Researcher: The target is an Activator of Hsp90 ATPase homologue 1/2-like C-terminal domain-containing protein from Bacteroidota: MRKNTAIVWEAITNNELFKNWYFEIPDFELVLGATFHFYEPGAKRQFLHVCTILEIIPFKRFSHTWTHPDYSKGTTKVTWLLTEKDEFTTVTLQHSGIENLSDGGPDFAPENYQLGWDKILFNLHKFIEQ

The starting nanobody, numbered sequentially along its chain, is: QVQLVESGGGLVQAGGSLRLSCAASGLTVSNYGLGWFRQAPGKEREFVAAILLNGVIEYADSVKGRFTISRDNSKNTQYLQMNSLKPEDTAVYYCAAWRVATNSNERSELYWGQGTQVTVSS

This is the structural model for those sequences.
């Protein structure tokens, strides 16, 4: 039996849970074509994120765009993928097309996103493990 | 002690219908995410249908339009209505109930039923 896939899916798709590990996104809805908006945590509120849901395969994956319209004309894609191994659910985050944000300057370099996602996934792991 | 008990499985011809029930004791279904998963011989368990904690209902693409998940809080029971059954729907069906802890004084919960066999003959 997959012991925690339902818990993980709830955590990454139910915006009432996001404040425990992720960004606060009050307008998030897991509906094809729905758009949601948020800023990075903290008081600066510098980088508006505008995201549109592209694909939903319940309990397995969903994907959405990831854009910063105040800084770049580019569009990137984030995919959340759940896989099960040895009674554990593994969450894989794929952020593709980051090079499309290059017109926004060095704040959008791929290595900055890798560091940010590593921290976020660590927080998700801690939240699930509680 | 929490228990989830599935019933309503059996043998049915293709095109037929079955209604699975999952009666809960030791928990109140209105406070939980609820769902059905299935496992065919030689395959991994796969998602079928769910009512999430926030009330969102989801279906696997393979069952959309044919299956309906519901719950009856007064009977503390969730249901899976399965219409237009196909041989590919043959599997053991498991119900589940879960809740996600939101503070350090709680633990996340996940419970499974024992499974009920559904066999669809051509």
């Amino acid at each position: 039996m997959r012991k925690n896939t339902a818990i993980v899916w709830e955590a990454i798709t139910n915006n009432e849970l996001f404040k425990n590990w992720y960004f606060e996104i009050p307008d998030f809805e897991l509906v094809l074509g729905a758009t949601f908006h948020f800023y990075e945590p903290g008081a600066k509120r510098q980088f508006l994120h505008v995201c549109t849901i592209l694909e939903i395969i319940p309990f397995k994956r969903f994907s959405h765009t990831w854009t910063h319209p105040d800084y770049s004309k580019g569009t990137t894609k984030v995919t959340w993928l759940l896989t099960e191994k040895d009674e554990f659910t593994t969450v894989t985050l794929q952020h593709s097309g980051i090079e499309n944000l290059s017109d926004g300057g060095p704040d959008f370099a791929p290595e900055n996103y890798q560091l940010g996602w590593d921290k976020i996934l660590f927080n998700l792991h801690k939240f699930i493990e509680q | 002690q929490v228990q989830l008990v599935e019933s309503g499985g059996g043998l049915v011809q293709a095109g037929g219908s079955l209604r699975l029930s999952c009666a809960a004791s030791g928990l109140t279904v209105s406070n939980y995410g609820l769902g059905w998963f299935r496992q065919a011989p030689g395959k991994e368990r796969e998602f079928v249908a769910a009512i999430l904690l926030n009330g969102v209902i989801e279906y696997a693409d393979s069952v959309k339009g044919r299956f309906t998940i519901s719950r009856d809080n007064s009977k503390n029971t969730q249901y899976l209505q399965m219409n237009s059954l196909k041989p590919e729907d043959t599997a053991v069906y498991y119900c589940a109930a879960w809740r996600v802890a939101t503070n350090s004084n709680e633990r996340s919960e996940l419970y499974w039923g024992q499974g009920t066999q559904v066999t669809v003959s051509s």

Modeller: The structures and binding effects here may be plausible, but all are computed rather than measured.

Researcher: The first design mutates the binder's CDR3, serine 108 to arginine and leucine 110 to methionine. Ser108 rests against target Ile7, while Leu110 only grazes Lys3, Asn4 and Ile7. What happens?

Modeller: The modelled interaction gets stronger, and this becomes the reference. Arg108 forms a salt bridge with target Glu129 and hydrogen-bonds to the Ile128 backbone. Binder Met110 and Trp98 now meet target Ile7. Either the polar links or the extra hydrophobic cover could be responsible.

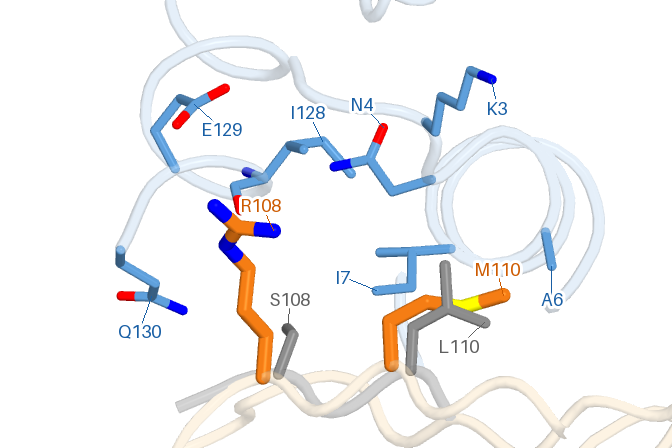
Serine 108 to arginine and leucine 110 to methionine near target Ile7, Ile128 and Glu129, with old side chains gray, new ones orange and target residues blue. These views use one predicted model apiece and draw its polar contacts as dashes; the text goes by what most predictions agree on, which may be fewer bonds.

Researcher: What about leucine 52 to valine in CDR2, with threonine 102 to isoleucine in CDR3? Leu52 lies against target Trp9, Glu10 and Phe59, and Thr102 skims Leu17 and Asn20.

Modeller: The predicted effect is strongly negative, with no reliable placement of the binder. Valine may be too short to reach the target's aromatic rings, but the mutations cannot be separated here.

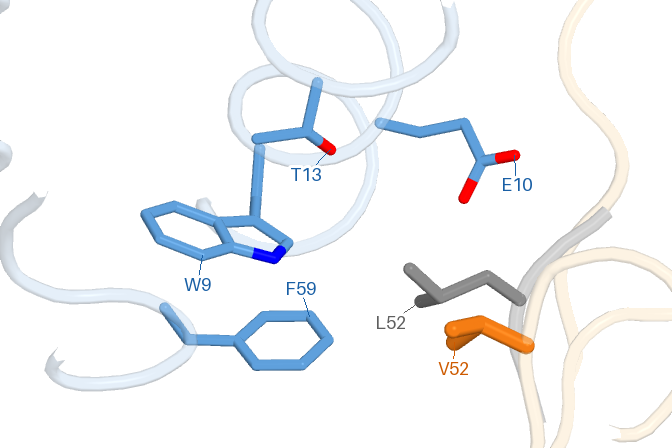
Leucine 52 to valine beside target Trp9, Glu10 and Phe59.

Researcher: Next come leucine 53 to valine and alanine 101 to leucine. Leu53 touches target Glu10 and hydrogen-bonds to it through its backbone, while the Ala101 backbone bonds to target Gln130.

Modeller: This pair is predicted to be very harmful, leaving no trustworthy complex. Both bonds use the binder's main chain, so a differently shaped side chain might disturb them by shifting a loop.

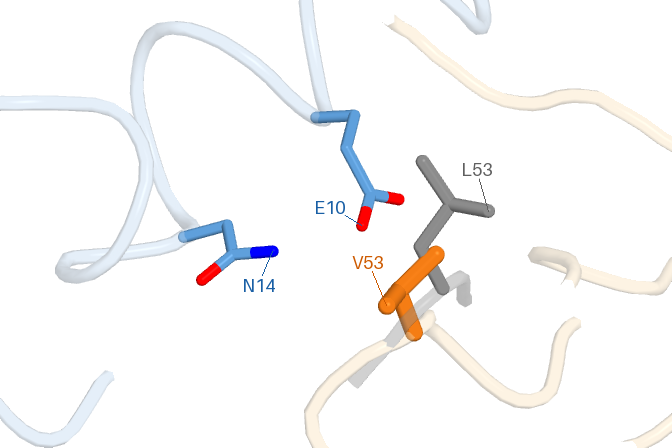
Leucine 53 to valine near target Glu10 and Asn14.

Researcher: And arginine 108 to methionine with glutamate 109 to phenylalanine? Arg108 has its links to target Ile128 and Glu129, whereas Glu109 hardly reaches Ile7.

Modeller: The modelled interface deteriorates. Met108 lies along target Ile7, Phe127, Ile128 and Gln130 but makes neither polar link, and Phe109 stays peripheral. Hydrophobic contact may be a poor substitute for the hydrogen bond, or the largely unused ring may cost something.

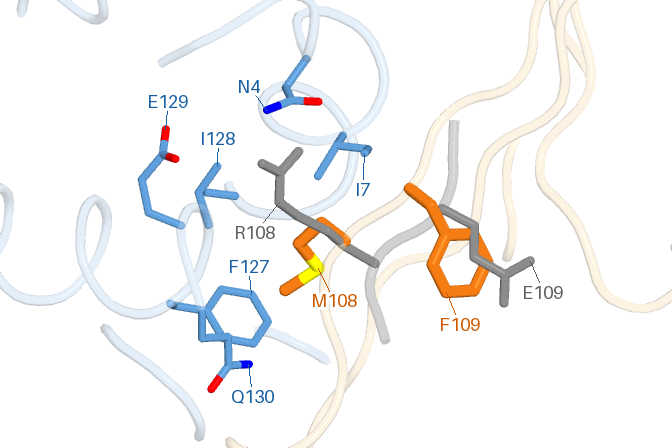
Arginine 108 to methionine and glutamate 109 to phenylalanine near target Ile7, Phe127, Ile128 and Glu129.

Researcher: Take tryptophan 98 to alanine with methionine 110 to aspartate. Trp98 contacts target Ala6, Ile7, Glu10 and Phe59 and hydrogen-bonds to Glu10. Met110 touches Ile7.

Modeller: The modelled interaction gets far weaker, and no dependable arrangement emerges. Alanine replaces neither the indole's broad surface nor its hydrogen-bond donor, and aspartate brings charge near a hydrophobic patch. Both could contribute.

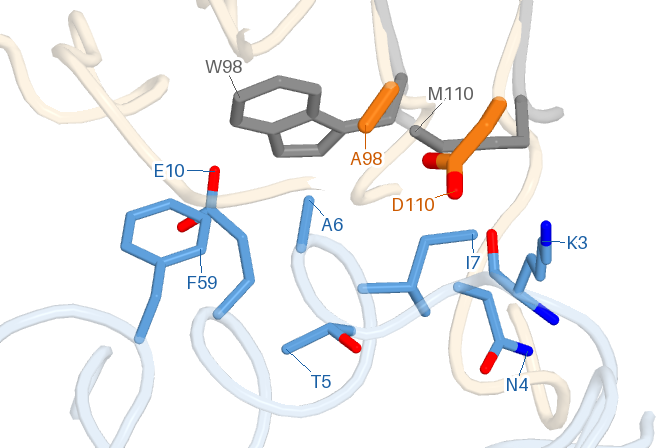
Tryptophan 98 to alanine and methionine 110 to aspartate, laid onto the earlier design's pose, near target Ala6, Ile7, Glu10 and Phe59.

Researcher: How about glutamate 58 to leucine in CDR2 and valine 100 to proline in CDR3? Glu58 touches target Trp9 and Pro58 and hydrogen-bonds to Trp9. Val100 meets target Ile7, Leu17 and Phe127.

Modeller: The modelled interface improves, and both mutations enter the reference. Leu58 gives up the hydrogen bond but adds target Leu30 to Trp9 and Pro58, a nonpolar cluster that plausibly suits it. Pro100 keeps Leu17 and Phe127 and may stiffen the loop. Meanwhile, binder Phe37 and Leu52 lose target Phe59, and Met110 leaves Ile7.

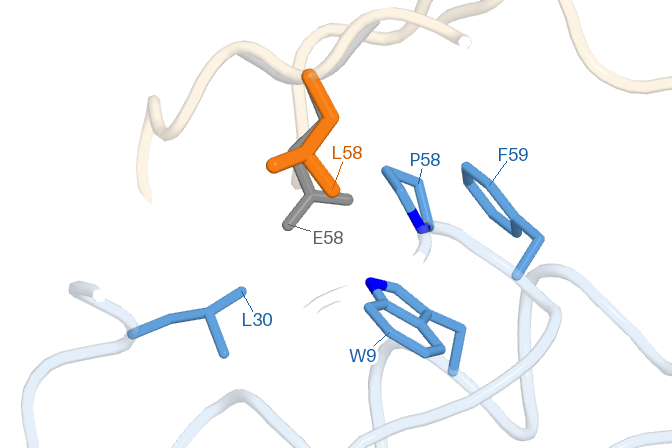
Glutamate 58 to leucine beside target Trp9, Leu30 and Pro58.

Researcher: Now leucine 58 to proline with methionine 110 to aspartate. Leu58 sits in that cluster, and Met110 touches target Ala6.

Modeller: The predicted effect is negative. Binder Pro58 reaches only the target's Pro58, and Asp110 meets Asn4 instead of Ala6. The lost hydrophobic contacts probably outweigh gains elsewhere, which include a salt bridge from binder Arg45 to target Glu84.

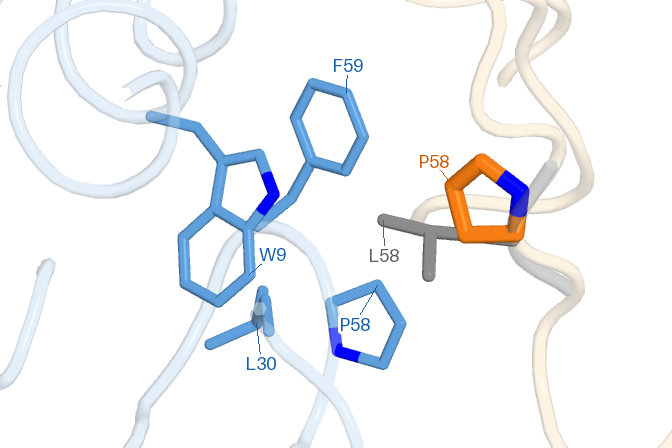
Leucine 58 to proline near target Trp9, Leu30 and Pro58.

Researcher: What of leucine 58 to tyrosine with arginine 108 to asparagine? Leu58 covers target Trp9, Leu30 and Pro58. Arg108 touches Ile7, bonds to the Ile128 and Glu129 backbones, and pairs with Glu129's charge.

Modeller: Together they are predicted to be harmful. Tyr58 contacts target Ile56 and Pro58, abandoning Trp9 and Leu30. Asn108 loses the salt bridge but hydrogen-bonds to the target backbone at Ile128 and Gln130. Either loss might explain the result.

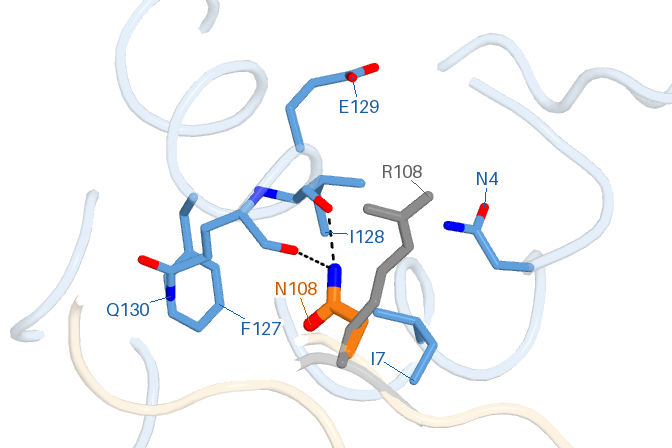
Arginine 108 to asparagine near target Ile7, Ile128, Glu129 and Gln130.

Researcher: And leucine 58 to phenylalanine alone, at the same spot against target Trp9, Leu30 and Pro58?

Modeller: The modelled interface deteriorates sharply, to the point that the binder's position is uncertain. Hydrophobicity alone seems insufficient, and a flat, rigid ring may fit less well than leucine. Why the similar tyrosine retains a defined complex is unclear.

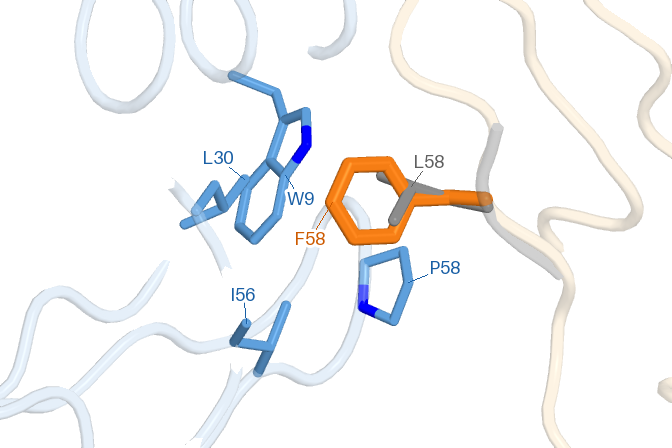
Leucine 58 to phenylalanine among target Trp9, Leu30, Ile56 and Pro58.

Researcher: What does arginine 108 to asparagine do alone, given arginine's contacts with target Ile7, Ile128 and Glu129?

Modeller: It is predicted to be helpful and joins the reference. Asn108 keeps target Ile7 and the bond to the Ile128 backbone, while binder Pro100 gains Glu10 and Trp98 loses Ile7. The salt bridge appears dispensable, and a shorter side chain may make the backbone bond with less loss of freedom. This also points to Tyr58 as the liability in the earlier pairing.

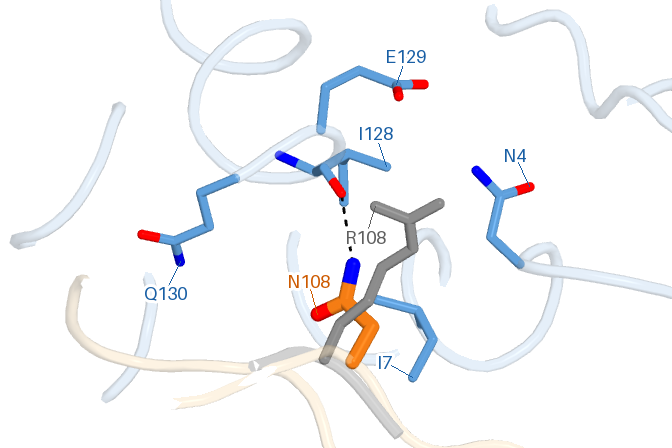
Arginine 108 to asparagine beside target Ile7, Ile128 and Glu129.

Researcher: Consider leucine 53 to valine, asparagine 103 to aspartate and methionine 110 to phenylalanine. Leu53 has its contact and backbone bond with target Glu10, Asn103 brushes Gln130, and Met110 touches Ala6.

Modeller: The modelled interaction gets stronger, so all three carry forward. Phe110 spreads across target Met1, Lys3 and Ala6, while Val53 and Asp103 preserve the old contacts. The ring's wider coverage is a likely contributor, though it is not isolated. Since Val53 is tolerated here, Leu101 becomes the suspect in their earlier combination.

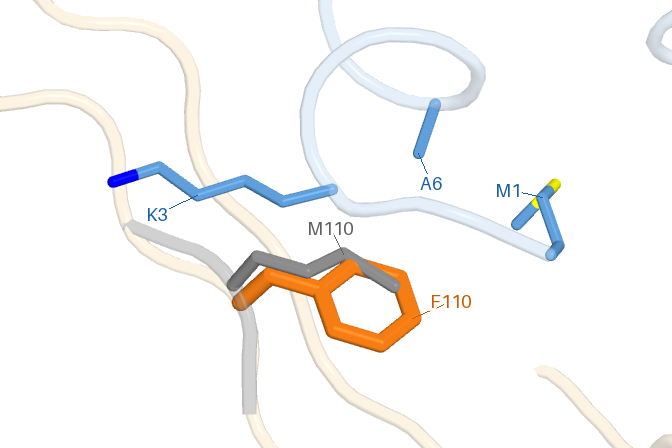
Methionine 110 to phenylalanine against target Met1, Lys3 and Ala6.

Researcher: How does leucine 52 to isoleucine fare? Leu52 currently rests on target Trp9 and Glu10.

Modeller: The modelled interaction gets weaker. Ile52 makes only glancing contact with target Trp9, Glu10, Thr13 and Leu30, although binder Val56 picks up Leu30. Isoleucine, like the valine tried earlier, branches next to the backbone, a shape that may fit poorly against this helix.

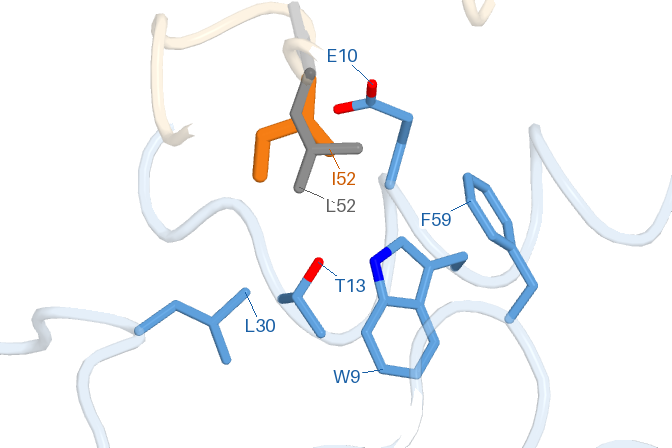
Leucine 52 to isoleucine near target Trp9, Glu10, Thr13 and Leu30.

Researcher: Then arginine 99 to tyrosine with serine 104 to arginine, both in CDR3? Arg99 scarcely touches target Ile7, and Ser104 is just as marginal at Gln130.

Modeller: The predicted effect is negative. Tyr99 remains at the fringe, Arg104 finds no lasting partner, and binder Phe110 loses target Met1. The mutated residues' own contacts don't explain this, so an indirect change in the loop is possible.

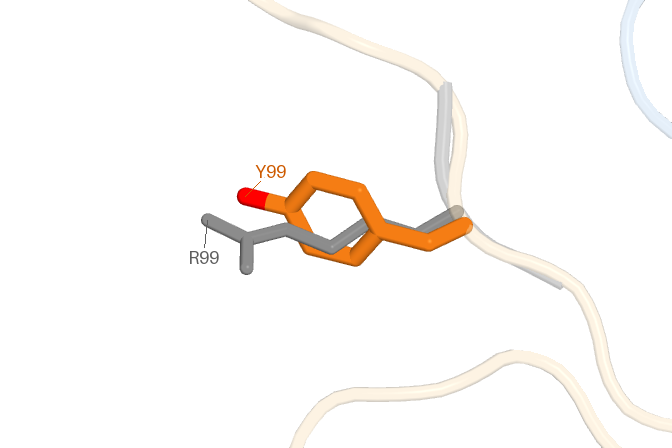
Arginine 99 to tyrosine, with no target residue close enough to be drawn.

Researcher: Another design combines proline 100 to valine, asparagine 108 to serine and phenylalanine 110 to arginine. Pro100 meets target Ile7, Glu10 and Leu17. Asn108 touches Ile7 and hydrogen-bonds with Lys3 and Ile128, while Phe110 covers Met1, Lys3 and Ala6.

Modeller: These are predicted to be very harmful. Val100 keeps proline's partners and adds target Phe127, but Ser108 retains only Ile7, and Arg110 only meets Asn4. Binder Leu52 and Trp98 also lose close contact with target Glu10. Removing the hydrogen bonds and the ring together probably loosens CDR3's hold.

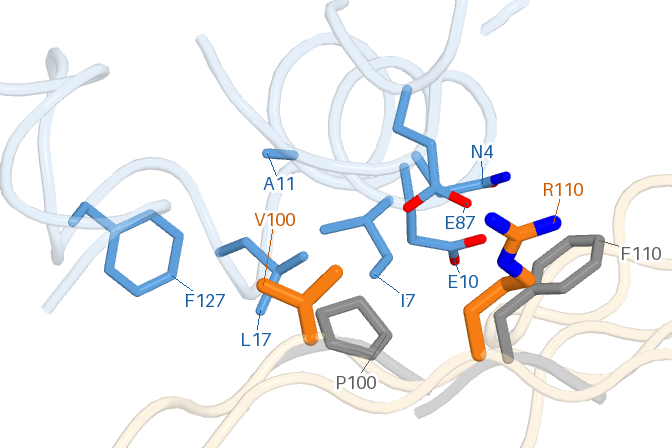
Proline 100 to valine and phenylalanine 110 to arginine near target Asn4, Ile7, Glu10, Leu17 and Phe127.

Researcher: What about threonine 102 to valine? Thr102 lightly touches target Leu17, Asn20 and Gln130.

Modeller: It is predicted to be harmless but no real gain, so the reference keeps threonine. The similarly sized Val102 skims the same residues plus target Phe127, suggesting that the hydroxyl matters little.

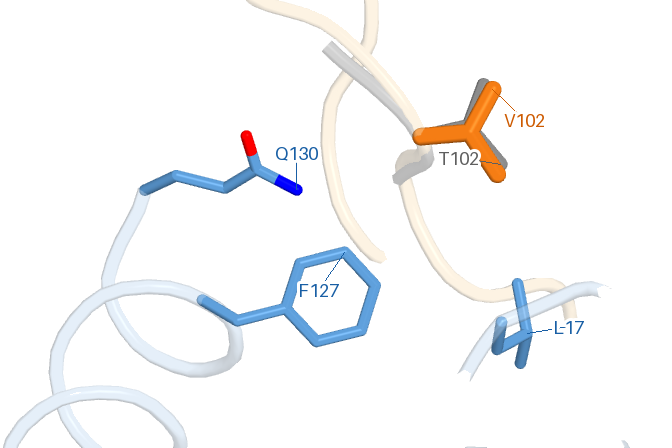
Threonine 102 to valine near target Leu17, Phe127 and Gln130.

Researcher: And leucine 58 to tyrosine with asparagine 108 to tryptophan? Leu58 contacts target Trp9, Leu30 and Pro58, and Asn108 engages Lys3, Ile7 and Ile128.

Modeller: The modelled interface deteriorates. Tyr58 keeps leucine's partners and adds target Phe59. Trp108 lies against Ile7, Ala11, Phe127 and Ile128, with hydrogen bonds to the Phe127 and Gln130 backbones. However, binder Trp98 loses target Phe59, Pro100 loses Ile7 and Phe37 loses Met1, so the bulky rings may displace existing contacts.

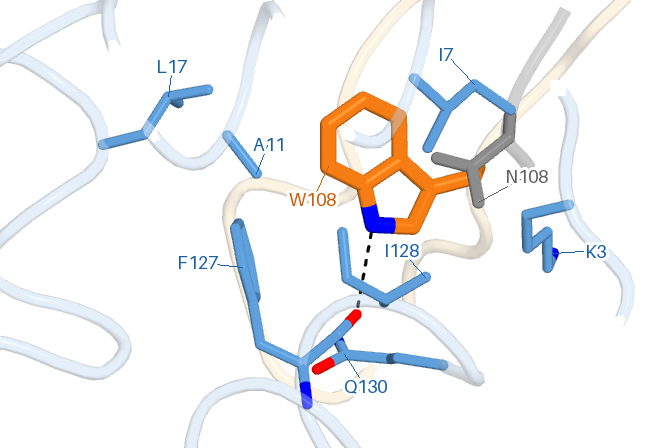
Asparagine 108 to tryptophan among target Ile7, Ala11, Phe127, Ile128 and Gln130.

Researcher: Which design is best overall?

Modeller: The reference carrying Val53, Leu58, Pro100, Asp103, Asn108 and Phe110. Its modelled interaction is far stronger than the starting nanobody's, and its interface is confidently predicted: QVQLVESGGGLVQAGGSLRLSCAASGLTVSNYGLGWFRQAPGKEREFVAAILVNGVILYADSVKGRFTISRDNSKNTQYLQMNSLKPEDTAVYYCAAWRPATDSNERNEFYWGQGTQVTVSS

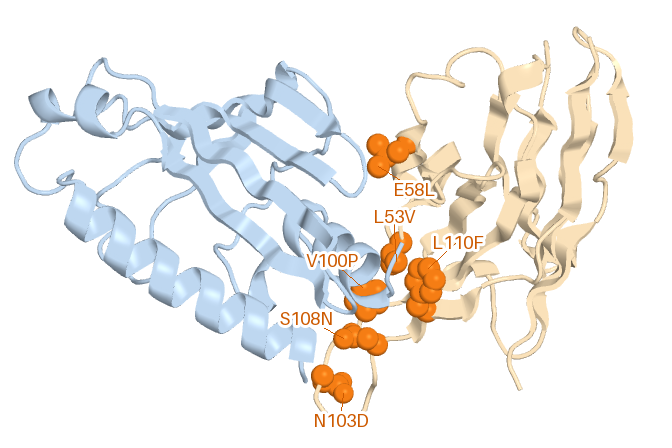
The whole final complex, with the target pale blue, the binder pale orange and side chains that differ from the start as orange spheres.

Researcher: So what does this target want from a binder?

Modeller: The predictions favor well-fitted hydrophobic cover of its N-terminal helix and the neighboring loops. In CDR2, that means leucine at 52 against target Trp9 and Glu10, and leucine at 58 against Trp9, Leu30 and Pro58, with binder Phe47 and Ala50 covering target Phe59. In CDR3, the favored set is Trp98 spanning target Ala6, Glu10 and Phe59, proline at 100 over Ile7 and Leu17, and phenylalanine at 110 by Met1, Lys3 and Ala6, though these were only varied in combination.

They also favor a compact polar residue at 108, asparagine, bonding to the target's Ile128 backbone, and preserving the bonds from binder Trp98 and the Val53 backbone to target Glu10, and from the Ala101 backbone to Gln130. They argue against isoleucine or valine at 52, aromatics or proline at 58 and, less directly, bulk at 101 or charge at 110. Larger side chains that simply touch more of the target bring no dependable predicted gain.